User: The target is an HTH luxR-type domain-containing protein from Actinomycetes.

Target sequence: MLPTTEVLEQDLLKVRGLVESMAAQRRNQTANDSLVTQLSLNPESLEEAAQNLMSQASETLCLIIGERSETATAVISAFRRIAPVLAPQVTVRALVPPVTRTREALAALFPERAQVRLAMLSGLTAVVSDAKTTLVSNTPGDPSLIHNSSVATNLRALFDTVWPTAQVLDQHLRLREQSHAEELRRVLGCLQEGLIDDVAARKVSMSVRTYRRHVADLMALLGTSSRFQAGARAVETGLLPRRSTRVAARPVPADIVSRVSPECST

Starting minibinder: MSPDEERRRRDQRIIEAAMFAVYALFVYHIARRNPELARELADAGRRVGRATVEALDLPEELYERFRRELDEIVNS

Here is the predicted structure of the unmutated complex.
């Protein structure tokens, strides 16, 4: 869907503000109002710092979760600990990369207290509230608490620019469950053909470790200890169509898919 | 150099690194919707980023990392 003229103009104004802020950043004029605390990568120290920062939110709390970082883990843990005691009027929103496989795992990471949407924001992890102090980690740099109004304003602007077009978590989980079911069908096809793990993984474009995990999951679901039997049982149950000259193959039953990926069946 | 001066230089580097990262992510977000605008903003970002590093006497590595991020976004 093409963005409207109003949306493009708002993006331009936000970026123009960032450019002006970068060009106008003055040595020492903000020194008395600026304080930077570099944080160690010690998980307990990071979690404590993130929790203390989140407690300062009075109206809004925005979380940006980067991929695969100690800081991201610490921010998630801190939020889970503070969420029960966070003031009820505080609006919590999180931008999260699409890295988890199940709804239960995502729900365990982000209690219902937070509105969660998906975005790929590379290596940036940040905690931003209505306060002037932010937590920022951008790989390969160390995480820092930055007390600076320009950084806080621009992080909020980035968040607010991305948020409207970010994918809602529940919708993403449904689409991912459908894609997972397709992966399982391809894995079952490889089992039916008798392909060894290395060849099969390459054919379906996944790592050998991921392929073996899917095989183990399928064997458990189908109640078999044999890869050959898993292929045969998948055909018998209609999970995998037969590859003969038959007129039609039965579609994959939704309830079998839901036992492997329950959100897709509902 | 005094400890206060060392701290102010370190702090300035960290602040500008954060600002560069935010700018690059804005360009990344725009590139998905308007690649021509993203290229223009990357050009502007490289010029302003160079000027910022020079004006504040910041390490060259800070500019070079920012430049590479912008190039990767708009040339992919």
């Amino acid at each position: 869907m093409l963005p409207t003229t109003e949306v493009l103009e708002q993006d331009l104004l936000k970026v123009r503000g960032l450019v002006e802020s970068m060009a106008a950043q003055r040595r020492n004029q903000t020194a008395n109002d600026s304080l930077v605390t570099q944080l160690s990568l010690n998980p307990e120290s990071l979690e404590e710092a993130a929790q203390n920062l989140m407690s300062q939110a009075s109206e809004t709390l925005c979380l940006i979760i980067g991929e695969r970082s100690e800081t991201a883990t610490a921010v998630i843990s801190a939020f889970r600990r503070i969420a029960p005691v966070l003031a009820p009027q505080v609006t919590v929103r999180a931008l999260v990369p699409p890295v988890t496989r199940t709804r239960e795992a995502l729900a365990a990471l982000f209690p219902e207290r937070a509105q969660v949407r998906l975005a790929m924001l590379s290596g940036l992890t940040a905690v931003v509230s209505d306060a002037k102090t932010t937590l920022v980690s951008n790989t390969p740099g160390d995480p820092s608490l930055i007390h600076n109004s320009s950084v806080a304003t621009n992080l909020r602007a980035l968040f607010d620019t991305v948020w409207p077009t970010a994918q809602v978590l529940d919708q993403h989980l449904r689409l991912r469950e459908q894609s997972h079911a397709e992966e399982l069908r391809r894995v079952l096809g490889c089992l039916q053909e008798g392909l060894i793990d290395d060849v099969a993984a390459r054919k379906v474009s996944m790592s050998v470790r991921t392929y073996r995990r899917h095989v183990a999951d399928l064997m458990a679901l189908l109640g078999t200890s044999s890869r050959f039997q898993a292929g045969a049982r998948a055909v018998e149950t209609g999970l995998l169509p037969r590859r003969s000259t038959r007129v039609a193959a039965r579609p994959v039953p939704a309830d079998i898919v839901s036992r492997v990926s329950p959100e897709c069946s509902t | 150099m005094s400890p206060d001066e060392e701290r102010r230089r370190r702090d300035q580097r960290i602040i500008e690194a954060a600002m560069f990262a935010v700018y690059a992510l804005f360009v990344y977000h725009i590139a998905r919707r308007n690649p021509e605008l993203a290229r223009e903003l990357a050009d502007a970002g490289r010029r302003v980023g160079r000027a910022t590093v020079e004006a504040l006497d910041l390490p060259e590595e800070l500019y070079e990392r920012f430049r590479r991020e912008l190039d990767e976004i708009v040339n992919s």

Reply: Every structure and effect on binding described here is computationally predicted rather than measured.

User: Does Ala21→Tyr + Gly45→Ile in the binder strengthen or weaken the complex?

Reply: It greatly weakens the predicted complex compared with the starting design, our incumbent. Binder Ala21 sits against target Asn138, while Gly45, in the second helix, has no consistent target contact. The variant cannot be docked reliably, perhaps because one or both sites lack room for a large side chain.

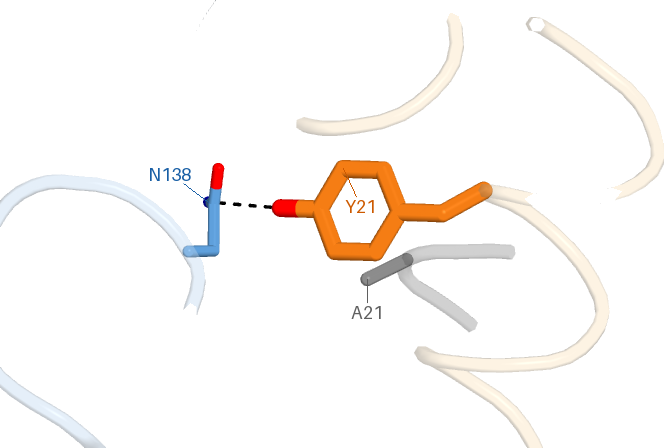
Ala21→Tyr beside target Asn138, with the old side chain gray, the new one orange and target residues blue. Each close-up shows one of several predicted models, with close polar atoms joined by dashes; a bond that most other predictions lack is treated as absent in the text.

User: What happens to binding when the binder carries Leu56→Tyr + Phe66→Ile?

Reply: Predicted binding deteriorates sharply. Binder Leu56 rests against target Arg27, whereas Phe66, in the third helix, makes no regular contact with the target. No dependable binding arrangement emerges, and neither mutation can be blamed individually.

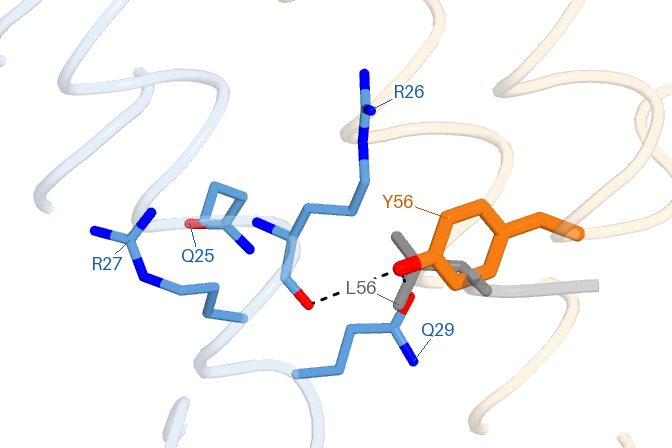
Leu56→Tyr with target Gln25, Arg26, Arg27 and Gln29.

User: Judge the Ile15→Asn + Phe20→Ala variant: does binding drop?

Reply: Yes, it is predicted to drop steeply. On the binder's first helix, Ile15 meets target Val36 and Asn148, and Phe20 meets target Met22. Both replacements remove hydrophobic surface, which may be why the binder's placement becomes uncertain.

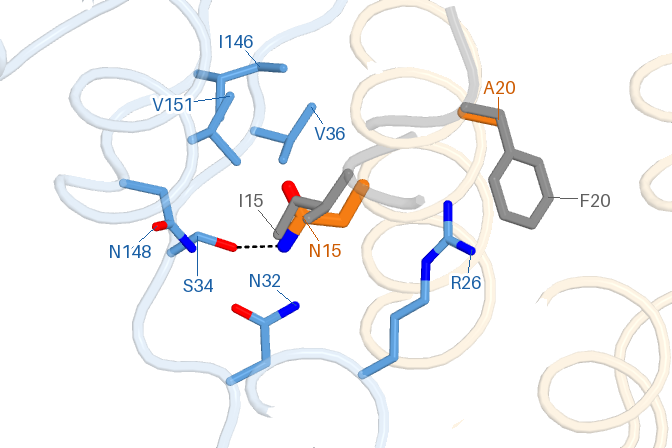
Ile15→Asn + Phe20→Ala with target residues including Val36, Ile146 and Asn148.

User: Does the Arg10→Leu + Phe20→Ile variant hold the target more tightly?

Reply: Seemingly not; its modelled grip loosens greatly, leaving no trustworthy pose. Binder Arg10 hydrogen-bonds to target Gln38 and the Val36 backbone, which leucine's side chain cannot do. Isoleucine also replaces the ring facing target Met22, so either loss could matter.

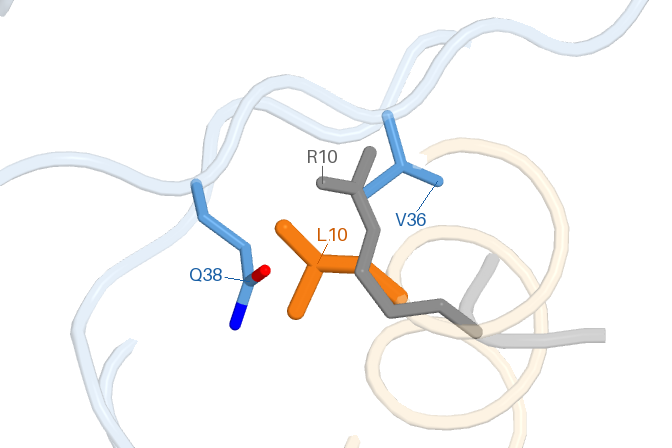
Arg10→Leu, laid onto the incumbent's pose, with target Val36 and Gln38.

User: Is the Phe66→Met variant worth pursuing for binding?

Reply: No, it is predicted to bind far worse, with no well-defined placement. Binder Phe66 has no steady partner on the target, so the contacts don't explain this. Since isoleucine here also appeared in a poor variant, the ring may support the binder's own fold.

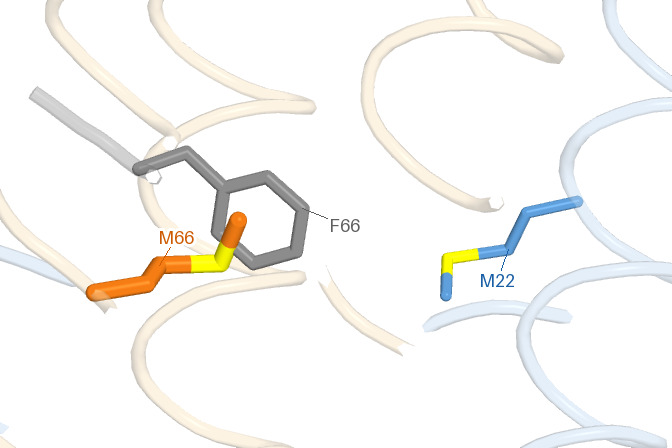
Phe66→Met with target Met22.

User: Does Asp11→Pro + Arg33→Ala strengthen or weaken the complex?

Reply: It weakens the modelled complex severely, and the docking becomes unreliable. Binder Asp11 touches target Val36, while binder Arg33 touches target Pro3 and forms a salt bridge with the target's Asp11. Alanine cannot keep that charge pair, and proline may distort the first helix.

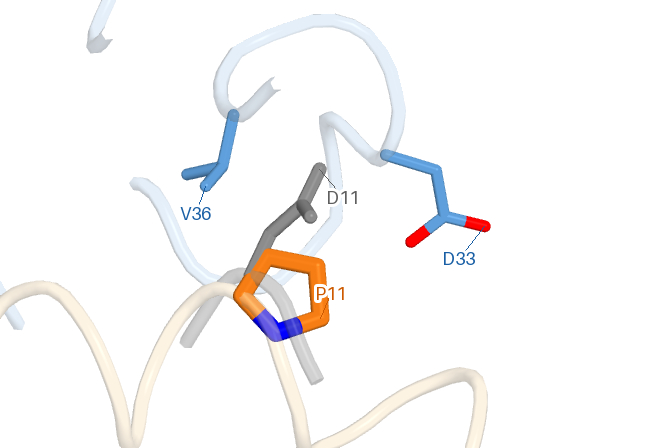
Binder Asp11→Pro with target Asp33 and Val36.

User: What happens to binding with Ala17→Gly?

Reply: Predicted binding improves, making this variant the incumbent. Neither residue at this first-helix position consistently touches the target, but binder Thr52 gains packing and a hydrogen bond with target Arg26. Removing the methyl group may let the binder settle differently.

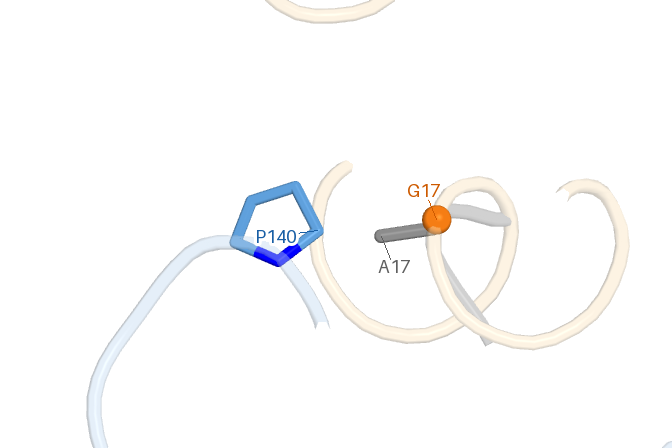
Ala17→Gly with target Pro140.

User: Judge Asp11→Glu + Thr52→Val: does binding drop?

Reply: Yes, computed binding falls heavily, and no convincing pose remains. Glutamate lengthens the side chain beside target Val36, while valine removes the hydroxyl available to target Arg26. Both changes look modest, and their effects cannot be separated here.

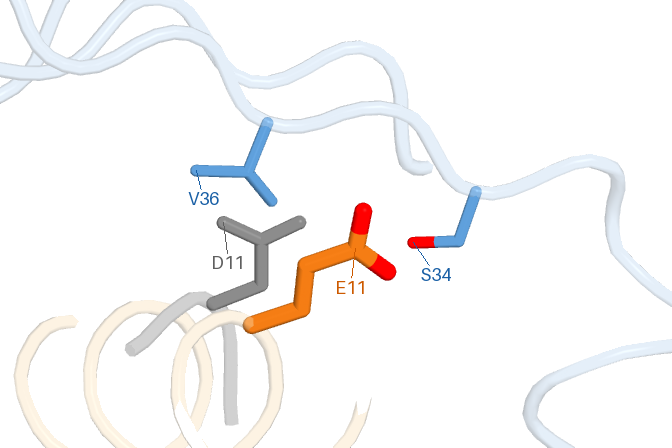
Binder Asp11→Glu with target Ser34 and Val36.

User: Does the Tyr28→Arg + Ala44→Leu variant hold on more tightly?

Reply: Seemingly yes; its predicted grip is much tighter, and both mutations join the incumbent. Binder Tyr28 lay against target Met120, whereas arginine only grazes target Ser122. Binder Leu44 brushes target Val19, where alanine had no lasting contact. Such light contacts don't account for so large a gain.

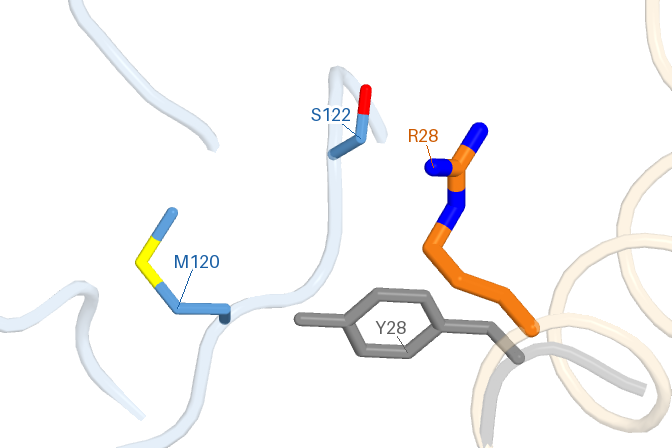
Tyr28→Arg with target Met120 and Ser122.

User: Is Val22→Ile + Leu25→Asn worth pursuing?

Reply: Yes, it is expected to bind better and becomes the incumbent. Binder Ile22 keeps valine's contacts with target Leu18, Asn154, Leu155 and Leu158, possibly filling that mostly hydrophobic patch more fully. Binder Asn25 retains target Leu121 and Leu158, gives up Leu124 and hydrogen-bonds to the Ser122 backbone. The backbone of binder Gly17 also gains a hydrogen bond to target Asn138. Either mutation, or both, could be responsible.

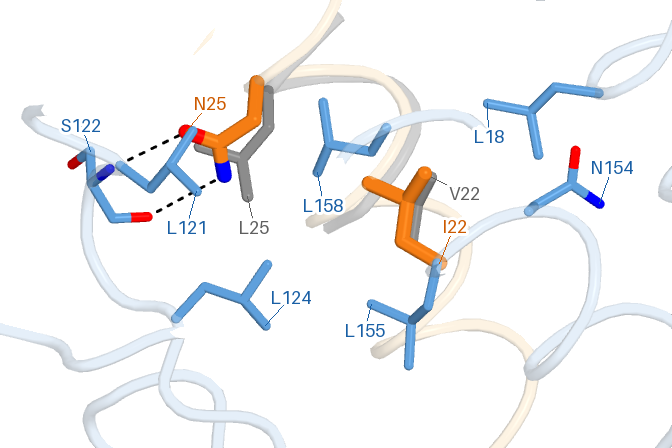
Val22→Ile + Leu25→Asn with target Leu18, Leu121, Ser122, Leu124, Asn154, Leu155 and Leu158.

User: Does Ile15→Trp + Met19→Trp strengthen or weaken the complex?

Reply: It weakens it greatly in the prediction. Binder Trp15 loses target Val36, keeps Asn148 and reaches Gln25, Asn32, Leu35 and Val151. Binder Trp19 retains methionine's partners, target Leu18, Met22, Ser150 and Val151, and adds others, including a hydrogen bond to Gln25. Touching more need not mean fitting better: the bulky rings may disturb how the helix sits.

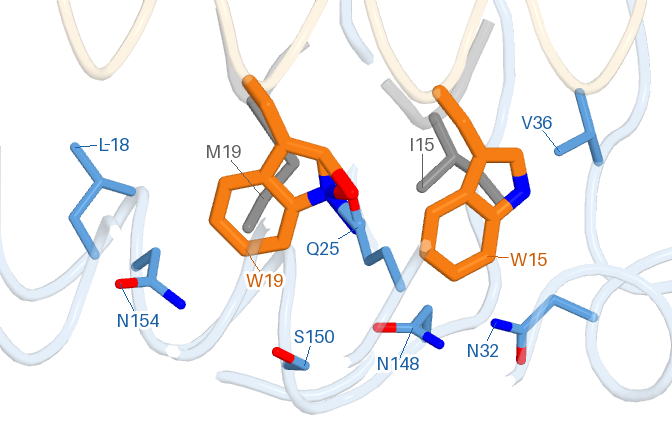
Ile15→Trp + Met19→Trp with target residues including Leu18, Gln25, Val36 and Asn148.

User: What happens when the binder carries Gln12→Tyr + Thr52→Leu?

Reply: Predicted binding stays about level, so the incumbent remains. Binder position 12 trades its hydrogen bond to target Gln25 for one to the Gln29 backbone, and tyrosine leans on both residues. Binder position 52 loses its bond to target Arg26 and meets Met22 instead. Gains and losses may cancel, or neither original bond may matter much.

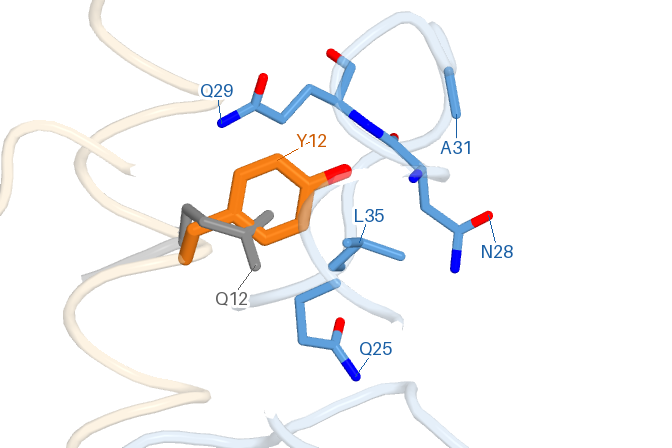
Gln12→Tyr with target Gln25, Asn28, Gln29, Ala31 and Leu35.

User: Judge Arg8→Val + Ala55→His: does binding drop?

Reply: No, it holds steady in the prediction, and neither mutation is kept. Binder Val8 skims target Ala31, where arginine had no stable contact. Binder His55 keeps alanine's contact with target Arg26 and adds a hydrogen bond to its backbone, with no evident net benefit.

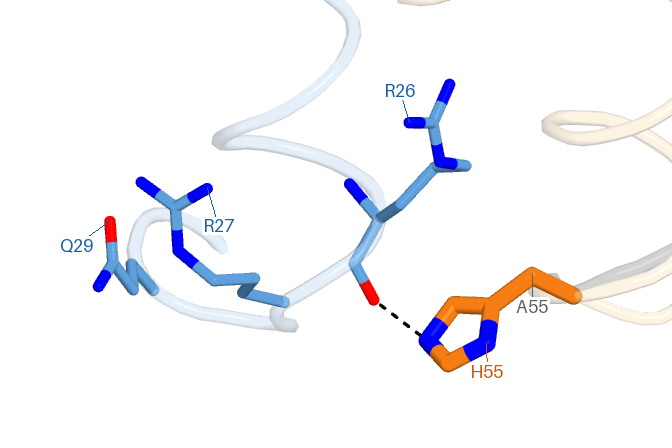
Ala55→His with target Arg26, Arg27 and Gln29.

User: Does the Tyr23→Phe + Ala51→Glu variant hold on more tightly?

Reply: Seemingly not; its modelled grip stays similar, and the incumbent stands. Binder Phe23 keeps target Val15 and Leu18 and adds Val19, suggesting this nonpolar patch has little need for tyrosine's hydroxyl. Binder position 51 hardly reaches target Arg26 with either side chain.

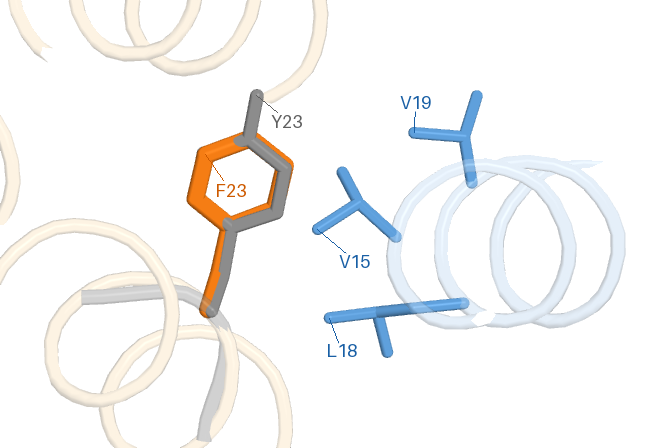
Tyr23→Phe with target Val15, Leu18 and Val19.

User: Is Ile22→Leu + Asn25→Val worth pursuing?

Reply: No, it is predicted to bind far worse. Binder Leu22 keeps target Asn154 and Leu155 but loses Leu18 and Leu158. Binder Val25 regains target Leu124 but forfeits the Ser122 hydrogen bond, and the bond from binder Gly17 to target Asn138 disappears too. Branching at position 22, polarity at 25, or both seem to matter.

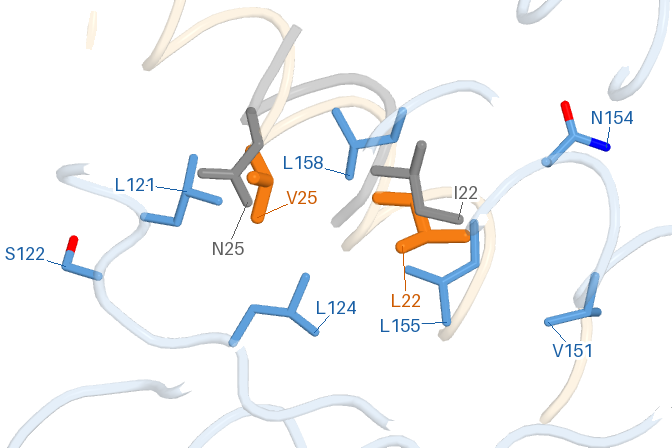
Ile22→Leu + Asn25→Val with target Leu121, Ser122, Leu124, Val151, Asn154, Leu155 and Leu158.

User: Does Met19→Asn + Phe26→Trp strengthen or weaken the complex?

Reply: It weakens the predicted complex, so the incumbent stays. Binder Asn19 keeps target Met22 and hydrogen-bonds to Asn154, but loses Leu18, Ser150 and Val151. Binder Trp26 retains phenylalanine's contacts with target Lys14, Val15, Leu18, Ala157, Leu158 and Thr161, adding Asp11. Lost hydrophobic packing at position 19 is a plausible cause, though the larger ring may contribute.

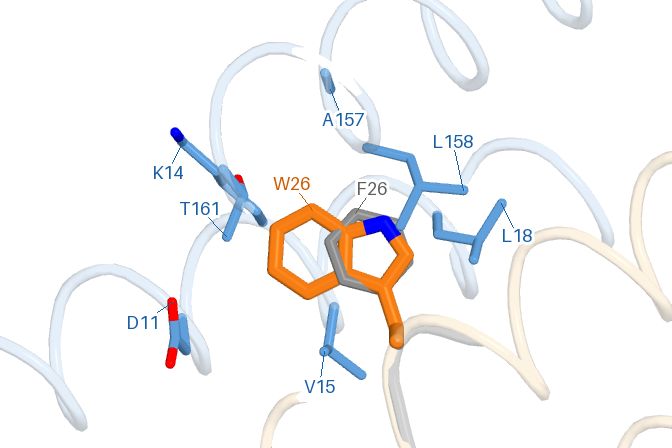
Phe26→Trp with target Asp11, Lys14, Val15, Leu18, Ala157, Leu158 and Thr161.

User: Which design is best overall, and what does this target want from a binder?

Reply: The best carries Ala17→Gly + Val22→Ile + Leu25→Asn + Tyr28→Arg + Ala44→Leu. It has a confidently modelled interface and is predicted to bind far better than the start.

Its sequence: MSPDEERRRRDQRIIEGAMFAIYANFVRHIARRNPELARELADLGRRVGRATVEALDLPEELYERFRRELDEIVNS

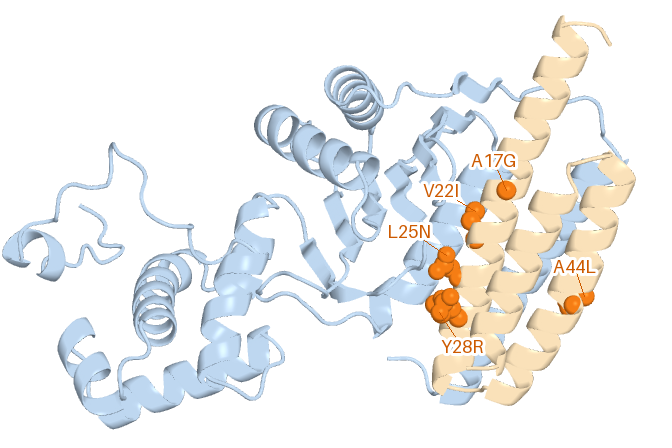
The whole final complex, with the target pale blue, the binder pale orange and side chains that differ from the start as orange spheres.

The predictions favor a binder whose first helix carries most of the interface. Its Met19, Phe20, Ile22, Phe26 and an aromatic ring at 23 cover a hydrophobic surface formed by target Val15, Leu18, Met22, Val151, Leu155 and Leu158. Binder Ile14 and Ile15 meet target Val36, with Arg10 hydrogen-bonding to target Gln38.

They also favor small binder residues near target Asn138, namely Gly17 and Ala21, and asparagine at 25 to reach the target's Ser122 backbone. Binder Arg28 and Leu44 are favored as a pair, and Phe66 is worth keeping despite lacking a direct contact. Binder positions 8, 12, 51, 52 and 55 accept some substitutions without predicted gain.

The predictions disfavor paired tryptophans at binder positions 15 and 19, and variants with asparagine at either, a smaller residue at 20 or 66, proline at 11, added bulk at 21 and 45, or Leu22 with Val25. Most of these mutations came in pairs, so the preferences for Gly17 and Phe66 are the most directly supported.